A binder for an acidic protein surface with exposed strands faces a mixed chemical problem: it must accommodate carboxylates, cover nonpolar side chains and replace the hydrogen bonds that the backbone makes with water. Here the target was an MD-2-related lipid-recognition domain-containing protein from the beetle Dendroctonus ponderosae, and the binder was an 87-residue miniprotein. All structures and effects on binding came from computer modelling, not from experiment.

Target sequence: MFAHWKVVLCLVFVQASPGYSNELFDFIECGGDPVQSVTIDDCSAVPCTFQFGRTYHVQIKPEYINPEVDNAPISLGILQYGAYFEQNVTVNNPCVFGCPITTRLEYPEFDLHFNVSSRLVQLPSIMRIESSYLNGGTSSVGFCIEMDTTITN

Starting binder: MIVIADMPDEIKRALRRLLREYKRRKHPDVDYLRFGGGSSNLFTFSTSSGEVVEEISLDRFLEYIKNLEIEDPDLRRDLEAVRRYVQ

In silico complex, binder last:
């Protein structure tokens, strides 16, 4: 009876605290369209800690997008000592890159994964996530965010 | 004392939208906006080269919005929500 009650309490506390609903708010908007929310797996507060060779899931919801955007490619990089190290990014929502964005998609969700390159050094760093909005051969800055991060083994 | 980190997420989002309106009015040429959230109650406006143009505390920002008039209905709802929360 004692042990069962304490175990249930611990599980509830641990599962409820870290998690899916932890939006990150301590980031820099570096131009472009405003960002409504950012969520990164295994990060409940900035600075985020990323391990070499690990893949992390990121969700970004802009506040709005210019209508008629045809494609919105995403670049993710880690800045260390003023050098930009672009990371491999995989987008899980193909409509973000290949579907016309309409007024119905005013609050699109960019759902992506990135892998932390072993070429990085264990340092306090800045992660930048940036999108370009493409429309009929023209390009504009979509959104840009930066956040403090740490790279570890 | 009101701390940004303790605010409900919808209040934080409303506050950020109001902070963007402040930037539009006071610093239209500045691209970088930091919304402090951890133990810091500071908002920072800076250039892309890192020069800090203004740093304003939550308390000073709440004084600014106390009598702020907003025409946009969505921002007006955000303003009312933040005002109710901080009363």
């Amino acid at each position: 009876m004692f042990a069962h009650w304490k175990v249930v309490l611990c599980l509830v506390f641990v599962q409820a605290s870290p998690g899916y609903s932890n939006e990150l708010f301590d980031f820099i908007e570096c131009g472009g369209d405003p960002v409504q929310s950012v969520t990164i797996d295994d990060c409940s507060a900035v600075p985020c800690t990323f391990q070499f060779g690990r893949t992390y899931h990121v969700q970004i919801k802009p506040e709005y997008i210019n209508p008629e955007v045809d494609n919105a490619p995403i670049s993710l990089g880690i800045l260390q000592y003023g050098a930009y190290f672009e990371q491999n990014v995989t987008v899980n929502n193909p409509c973000v890159f290949g579907c016309p964005i309409t007024t119905r998609l005013e609050y699109p969700e960019f759902d992506l994964h990135f892998n932390v390159s072993s070429r990085l050094v264990q340092l306090p760093s800045i992660m930048r996530i940036e999108s370009s909005y493409l429309n009929g051969g023209t390009s504009s800055v979509g959104f840009c965010i930066e956040m403090d991060t740490t790279i570890t083994n | 004392m009101i701390v940004i980190a303790d605010m409900p997420d919808e209040i934080k989002r409303a506050l950020r939208r109001l902070l963007r309106e402040y930037k539009r009015r006071k610093h239209p040429d500045v691209d970088y906006l930091r919304f402090g959230g951890g133990s810091s109650n500071l908002f920072t406006f800076s250039t892309s080269s890192g020069e800090v143009v203004e740093e304003i505390s939550l308390d000073r920002f709440l004084e600014y919005i106390k009598n702020l008039e907003i025409e946009d209905p969505d921002l007006r709802r955000d303003l009312e929500a933040v005002r109710r929360y901080v009363q």

In the starting model, the binder's first helix lay over the target's Phe25, with arginines reaching Glu23, Glu29 and Glu63. Its first strand and the following loop paired with the target's backbone from Phe27 to Gly31.

The first mutant, R13W with L33K, was predicted to bind about as well as the starting design, which was retained. The binder's helical Arg13 had formed a salt bridge with the target's Glu23 and touched Phe25; tryptophan instead lay against Glu23, Gln36 and Ser37. Strand position 33 kept its hydrogen bond to the target's Glu29, a backbone interaction that needs no particular side chain.

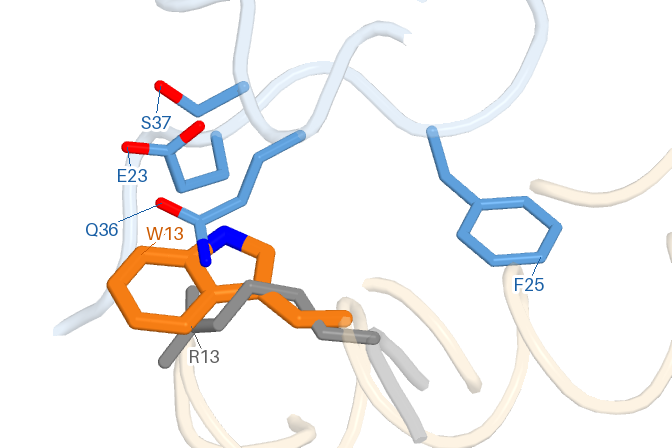
R13W near the target's Glu23, Phe25, Gln36 and Ser37, with the old side chain gray, the new one orange and target residues blue. Dashes in these pictures mark polar contacts in a single prediction; the text goes by what most predictions agree on, which may be fewer bonds.

Combining D9S with R13L was predicted to destabilize the complex greatly, leaving no reliable binding arrangement. Both helix residues had touched the target's Phe25. Serine removed a negative charge near the target's Glu23, while leucine removed the salt bridge to it. Since the previous mutant had tolerated losing that bridge, its loss alone seemed an insufficient explanation.

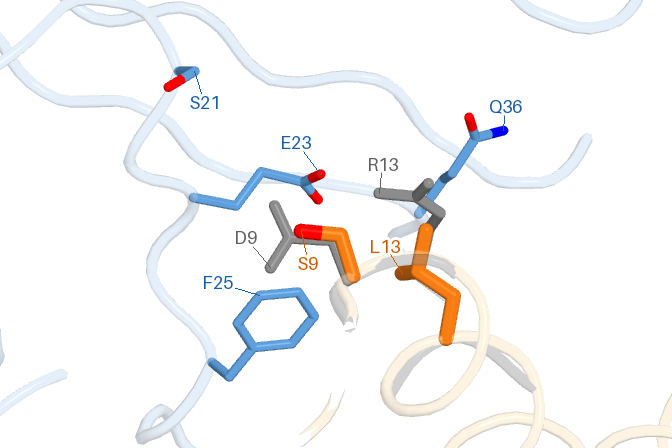
R13L and D9S overlaid on the earlier pose, near the target's Ser21, Glu23, Phe25 and Gln36.

K12I with G37Y was also predicted to bind far worse, and its placement was uncertain. The binder's Lys12 had rested against the target's Phe25, while loop residue Gly37 had grazed Asp26. Isoleucine is shorter and branched, and tyrosine adds bulk to a flexible loop; either could have spoiled the fit.

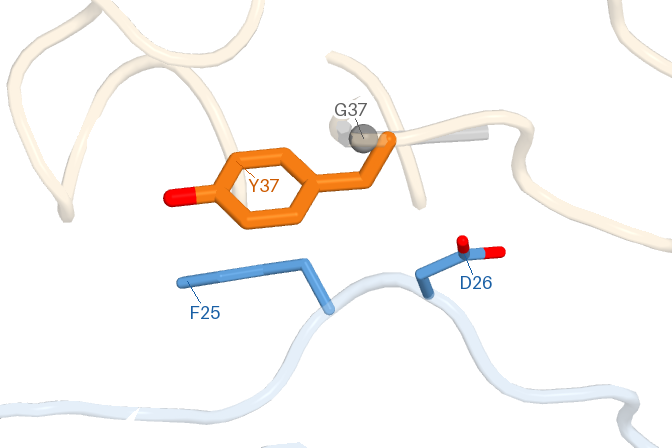
G37Y overlaid on the earlier pose, beside the target's Phe25 and Asp26.

On its own, R34E was predicted to destabilize the complex severely. From the binder's strand, Arg34 had formed salt bridges with the target's Asp26 and Asp148 and lain against Ile28. The mutant could not be placed reliably, probably because glutamate turned attraction to those aspartates into repulsion.

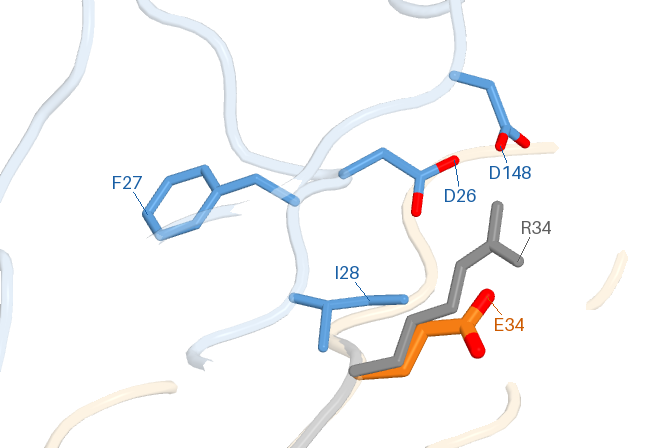
R34E beside the target's Asp26, Phe27, Ile28 and Asp148.

Much worse binding was predicted for K12P with Y32H, again without a dependable complex. The binder's Tyr32 had covered the target's Ile28 and Cys30 and hydrogen-bonded to Glu146, which the shorter histidine might not reach. Proline, lacking a backbone NH, could also have distorted the helix over Phe25.

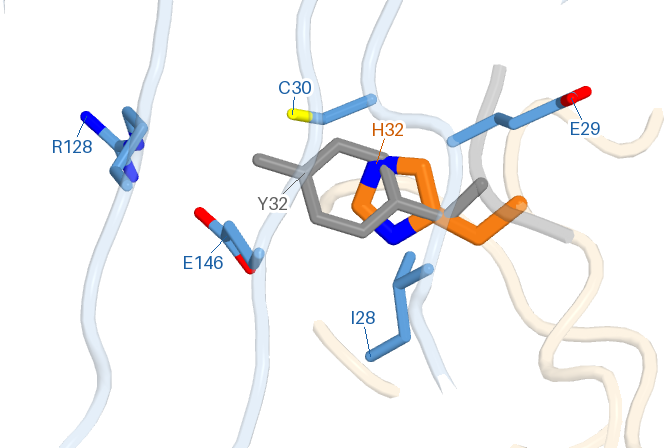
Y32H among the target's Ile28, Glu29, Cys30, Arg128 and Glu146.

The swaps K12E and L33E were together predicted to bind far worse, with no well-defined position on the target. The binder's Lys12 had contacted Phe25, and Leu33 had paired with the backbone of Glu29. Both swaps made the binder more negative against an acidic surface, suggesting repulsion, although their effects could not be separated.

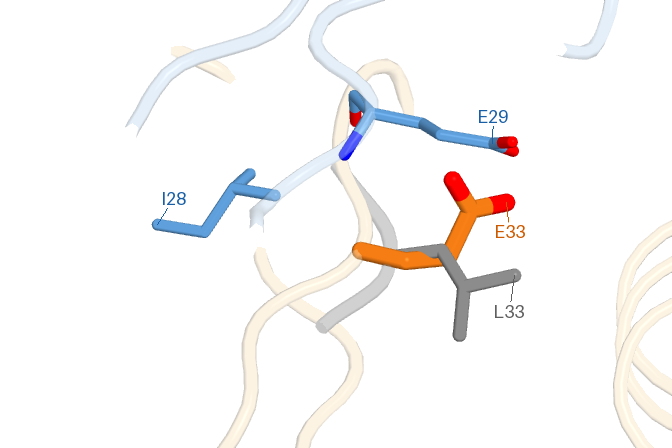
L33E overlaid on the earlier pose, next to the target's Ile28 and Glu29.

I4V with L68A was predicted to stabilize the complex, and this mutant became the best design so far. Neither loop residue had made steady contact before. Now Val4 touched the target's Phe25, while Ala68 remained out of contact. The binder's Asp9 and Arg13 left Phe25, and Asp9 engaged Ser21 and Glu23. The smaller side chains may have let the binder settle differently, but neither could be credited alone.

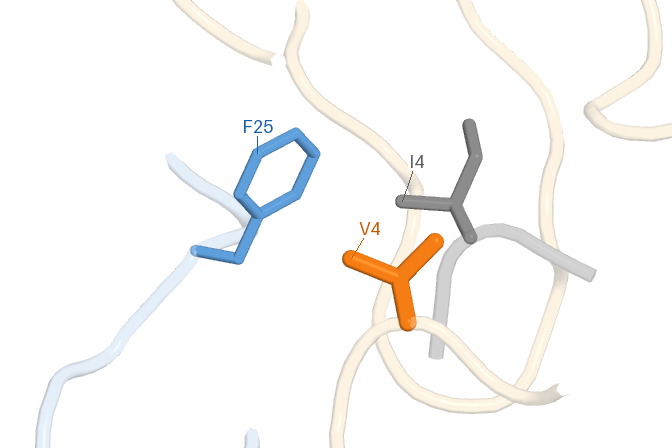
I4V next to the target's Phe25.

Adding K12H and F35A was predicted to destabilize the complex sharply, and no trustworthy arrangement emerged. In the best design so far, Lys12 hydrogen-bonded to the target's Ser21 and the backbone of Glu23, besides touching Phe25. The binder's loop residue Phe35 nestled against Phe25, Phe27 and Glu29. Histidine lacks lysine's reach and alanine lacks the ring, so either swap could have left this patch poorly covered.

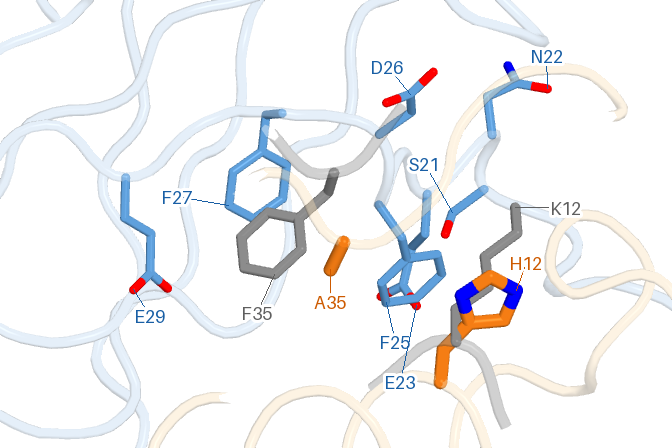
F35A and K12H near the target's Ser21, Glu23, Phe25, Phe27 and Glu29.

The single swap Y32R was predicted to bind better and was carried forward. Tyrosine had lain against the target's Ile28 and Cys30. Arginine gave up Ile28, kept Cys30 and formed a salt bridge with Glu146. Its long side chain probably suited this spot by offering both a hydrocarbon stem and a charged tip.

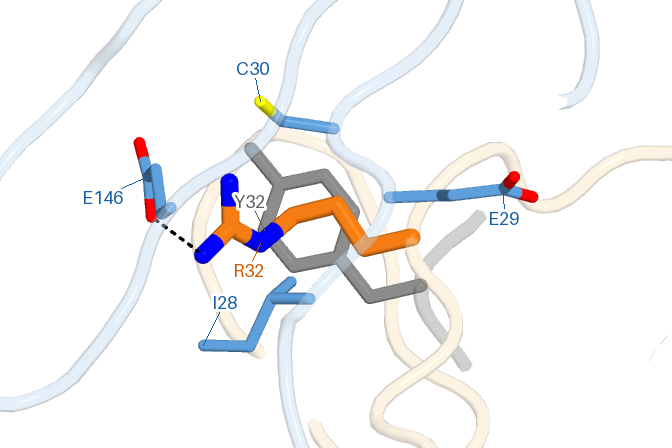
Y32R beside the target's Ile28, Glu29, Cys30 and Glu146.

With R34Q, the complex was predicted to be less stable. Glutamine preserved the contact with the target's Ile28 but lost the salt bridge to Asp148, and the binder's Arg32 now sat near the like-charged Arg128. A neutral residue thus cost less than glutamate had in the starting design, consistent with a preference for positive charge at position 34.

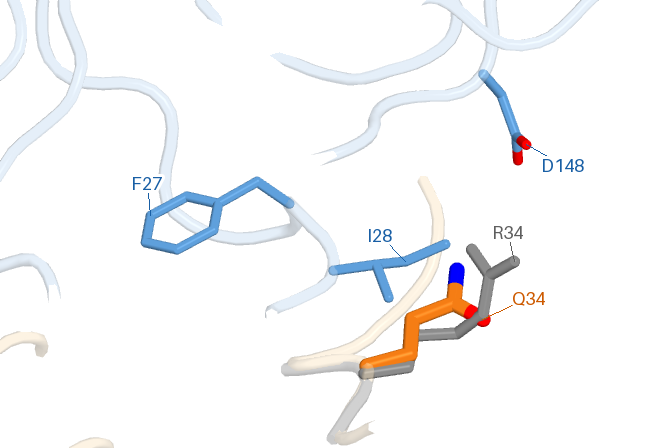
R34Q near the target's Phe27, Ile28 and Asp148.

The helix mutant carrying R16V and R17N was predicted to bind worse. Arg16 had lain across the target's Phe25 and Phe27 and hydrogen-bonded to the backbone of Gln36, while Arg17 had formed a salt bridge with Glu63. Valine only brushed Phe25, and asparagine scarcely reached Glu63. Contacts gained elsewhere, including a bridge from the binder's Arg34 to Asp26, apparently failed to make up for the lost reach and charge.

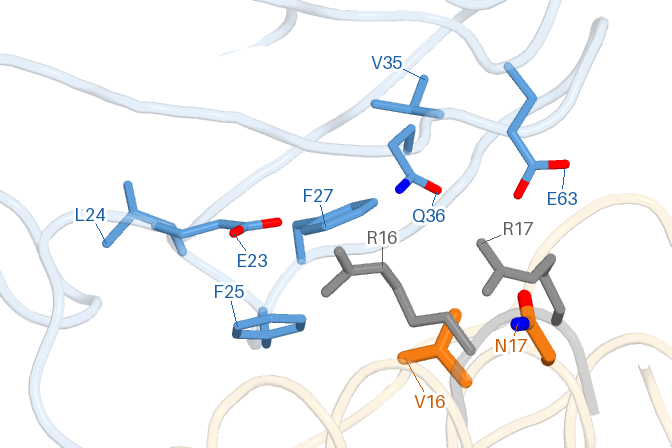
R16V and R17N near the target's Phe25, Phe27, Gln36 and Glu63.

L15P with L33M was predicted to destabilize the complex greatly. The binder shifted on the target, and Phe25 lost its contacts with both position 15 and the binder's Arg16. Met33 kept the backbone hydrogen bond to Glu29. A proline disrupting the helix was therefore the likelier cause, though it was not tested alone.

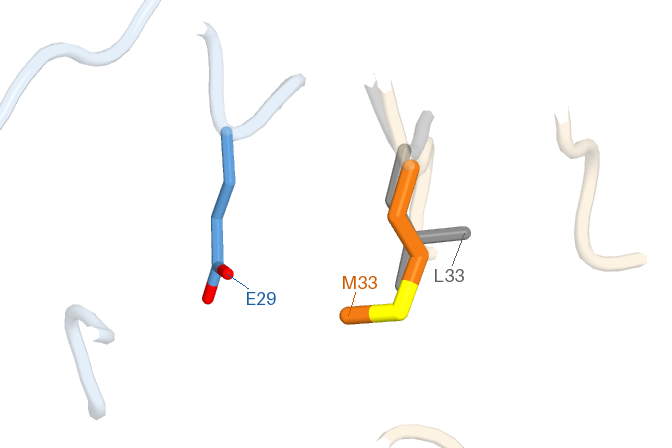
L33M beside the target's Glu29.

For R17Y with F35Y, predicted binding was far worse, and the binder's location became uncertain. Tyr17 could not replace arginine's salt bridge to the target's Glu63. Tyr35 kept an aromatic ring but added a hydroxyl where phenylalanine had fitted against Phe25, Phe27 and Glu29, possibly crowding that space.

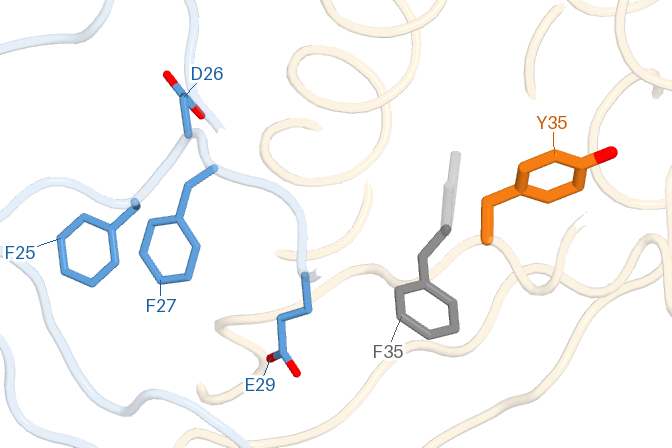
F35Y near the target's Phe25, Asp26, Phe27 and Glu29.

Pairing R32K with R34F was predicted to make the complex much less stable. The binder's Lys32 kept the salt bridge to Glu146 but traded Cys30 for Ile28 and lay near the target's positive Arg128. Phe34 still touched Ile28 but could not pair with Asp148. As with glutamine, contact with Ile28 seemed a poor substitute for charge, although the lysine may have shared the blame.

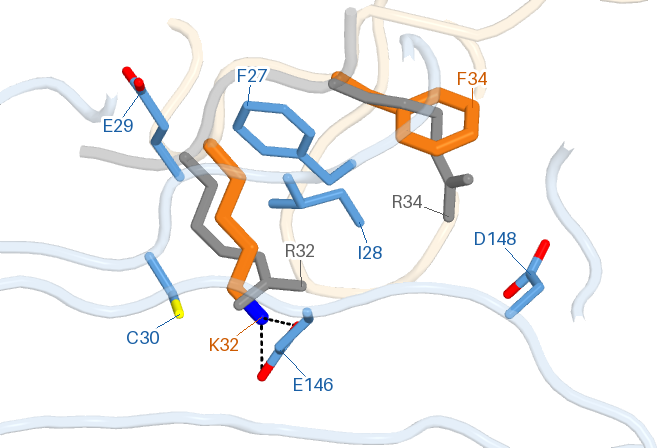
R32K and R34F near the target's Ile28, Cys30, Glu146 and Asp148.

D9P left predicted binding essentially unchanged and was not kept. The binder's Asp9 had hydrogen-bonded to the target's Ser21 while sitting against the like-charged Glu23. Proline made only glancing contact with Glu23, which gained a salt bridge from the binder's Arg16. Gains and losses may have cancelled, and proline is often tolerated near the start of a helix.

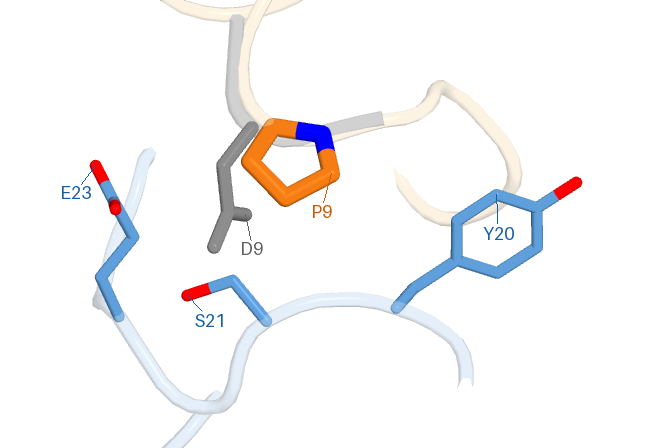
D9P beside the target's Tyr20, Ser21 and Glu23.

Together, D31N and S39P were predicted to stabilize the complex, giving a new best design so far. The binder's Asp31 had by now only skimmed the target's strand, whereas Asn31 restored the starting model's backbone hydrogen bond to Gly31. Loop position 39 made no steady contact before or after. The binder's Ala5 and Asp9 also gained hydrogen bonds to the target's Tyr20 to Asn22 segment, although Asp9 lost its bond to Ser21. Removing a negative charge or stiffening the loop could each have helped.

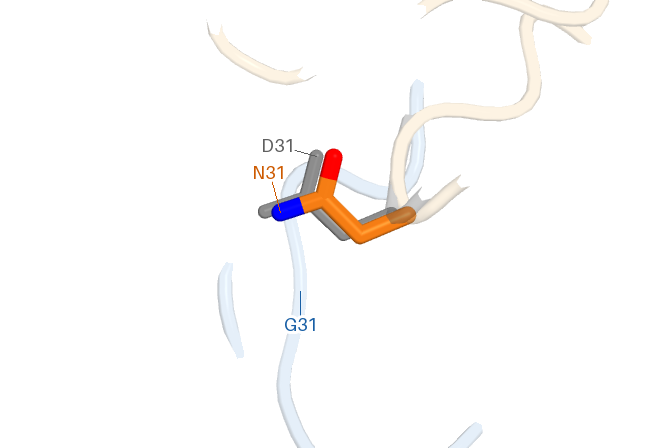
D31N next to the target's Gly31.

The mutant with D6F and K12E was predicted to bind far worse and had no reliable placement. The binder's loop residue Asp6 had only grazed the target's Ser21. Lys12 had touched Phe25 and donated a hydrogen bond to the backbone of Glu23, which a glutamate carboxylate cannot do. That loss was a plausible cause, though the bulky Phe6 could also have interfered.

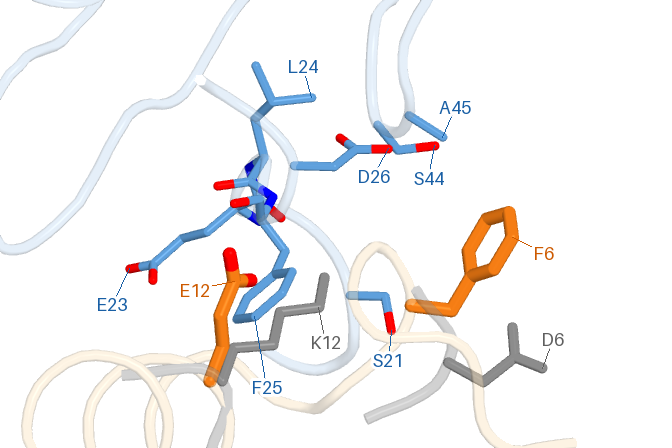
K12E and D6F overlaid on the earlier pose, near the target's Ser21, Glu23, Phe25 and Asp26.

The best design overall carried I4V, L68A, Y32R, D31N and S39P. It was predicted to bind far better than the start, with a confidently modelled interface.

Final binder: MIVVADMPDEIKRALRRLLREYKRRKHPDVNRLRFGGGPSNLFTFSTSSGEVVEEISLDRFLEYIKNAEIEDPDLRRDLEAVRRYVQ

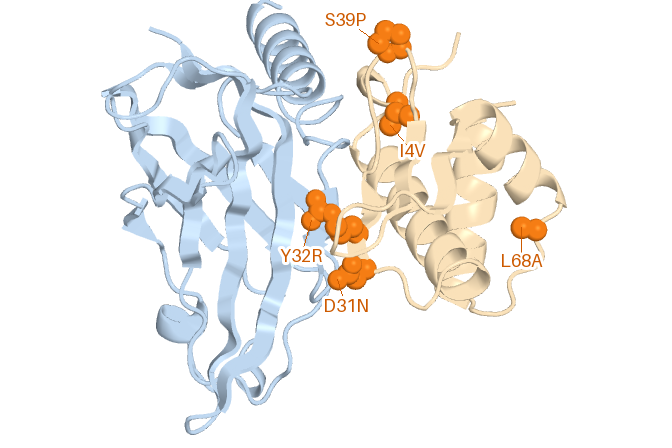
The final complex, with the target pale blue, the binder pale orange and side chains that differ from the start as orange spheres.

The predictions favored a binder that paired its backbone with the target's Phe27, Glu29 and Gly31 and presented long, positive side chains to the surrounding acids. The clearest cases were Arg32 facing Glu146 and Arg34 facing Asp148. Arg17 and the untested Arg20 served Glu63 and Glu29, whereas Arg13 appeared more replaceable. The target's Phe25 was best enclosed by hydrocarbon, supplied by the binder's Val4, Leu15, Phe35 and Phe43 and the stems of Lys12 and Arg16. Every mutant altering Lys12 or Phe35 was predicted to bind far worse, though each carried another swap. The models argued against removing or reversing the charge at position 34 and, less directly, against adding acids at the interface, shortening the helix arginines at 16 and 17, or placing proline within the body of the helix.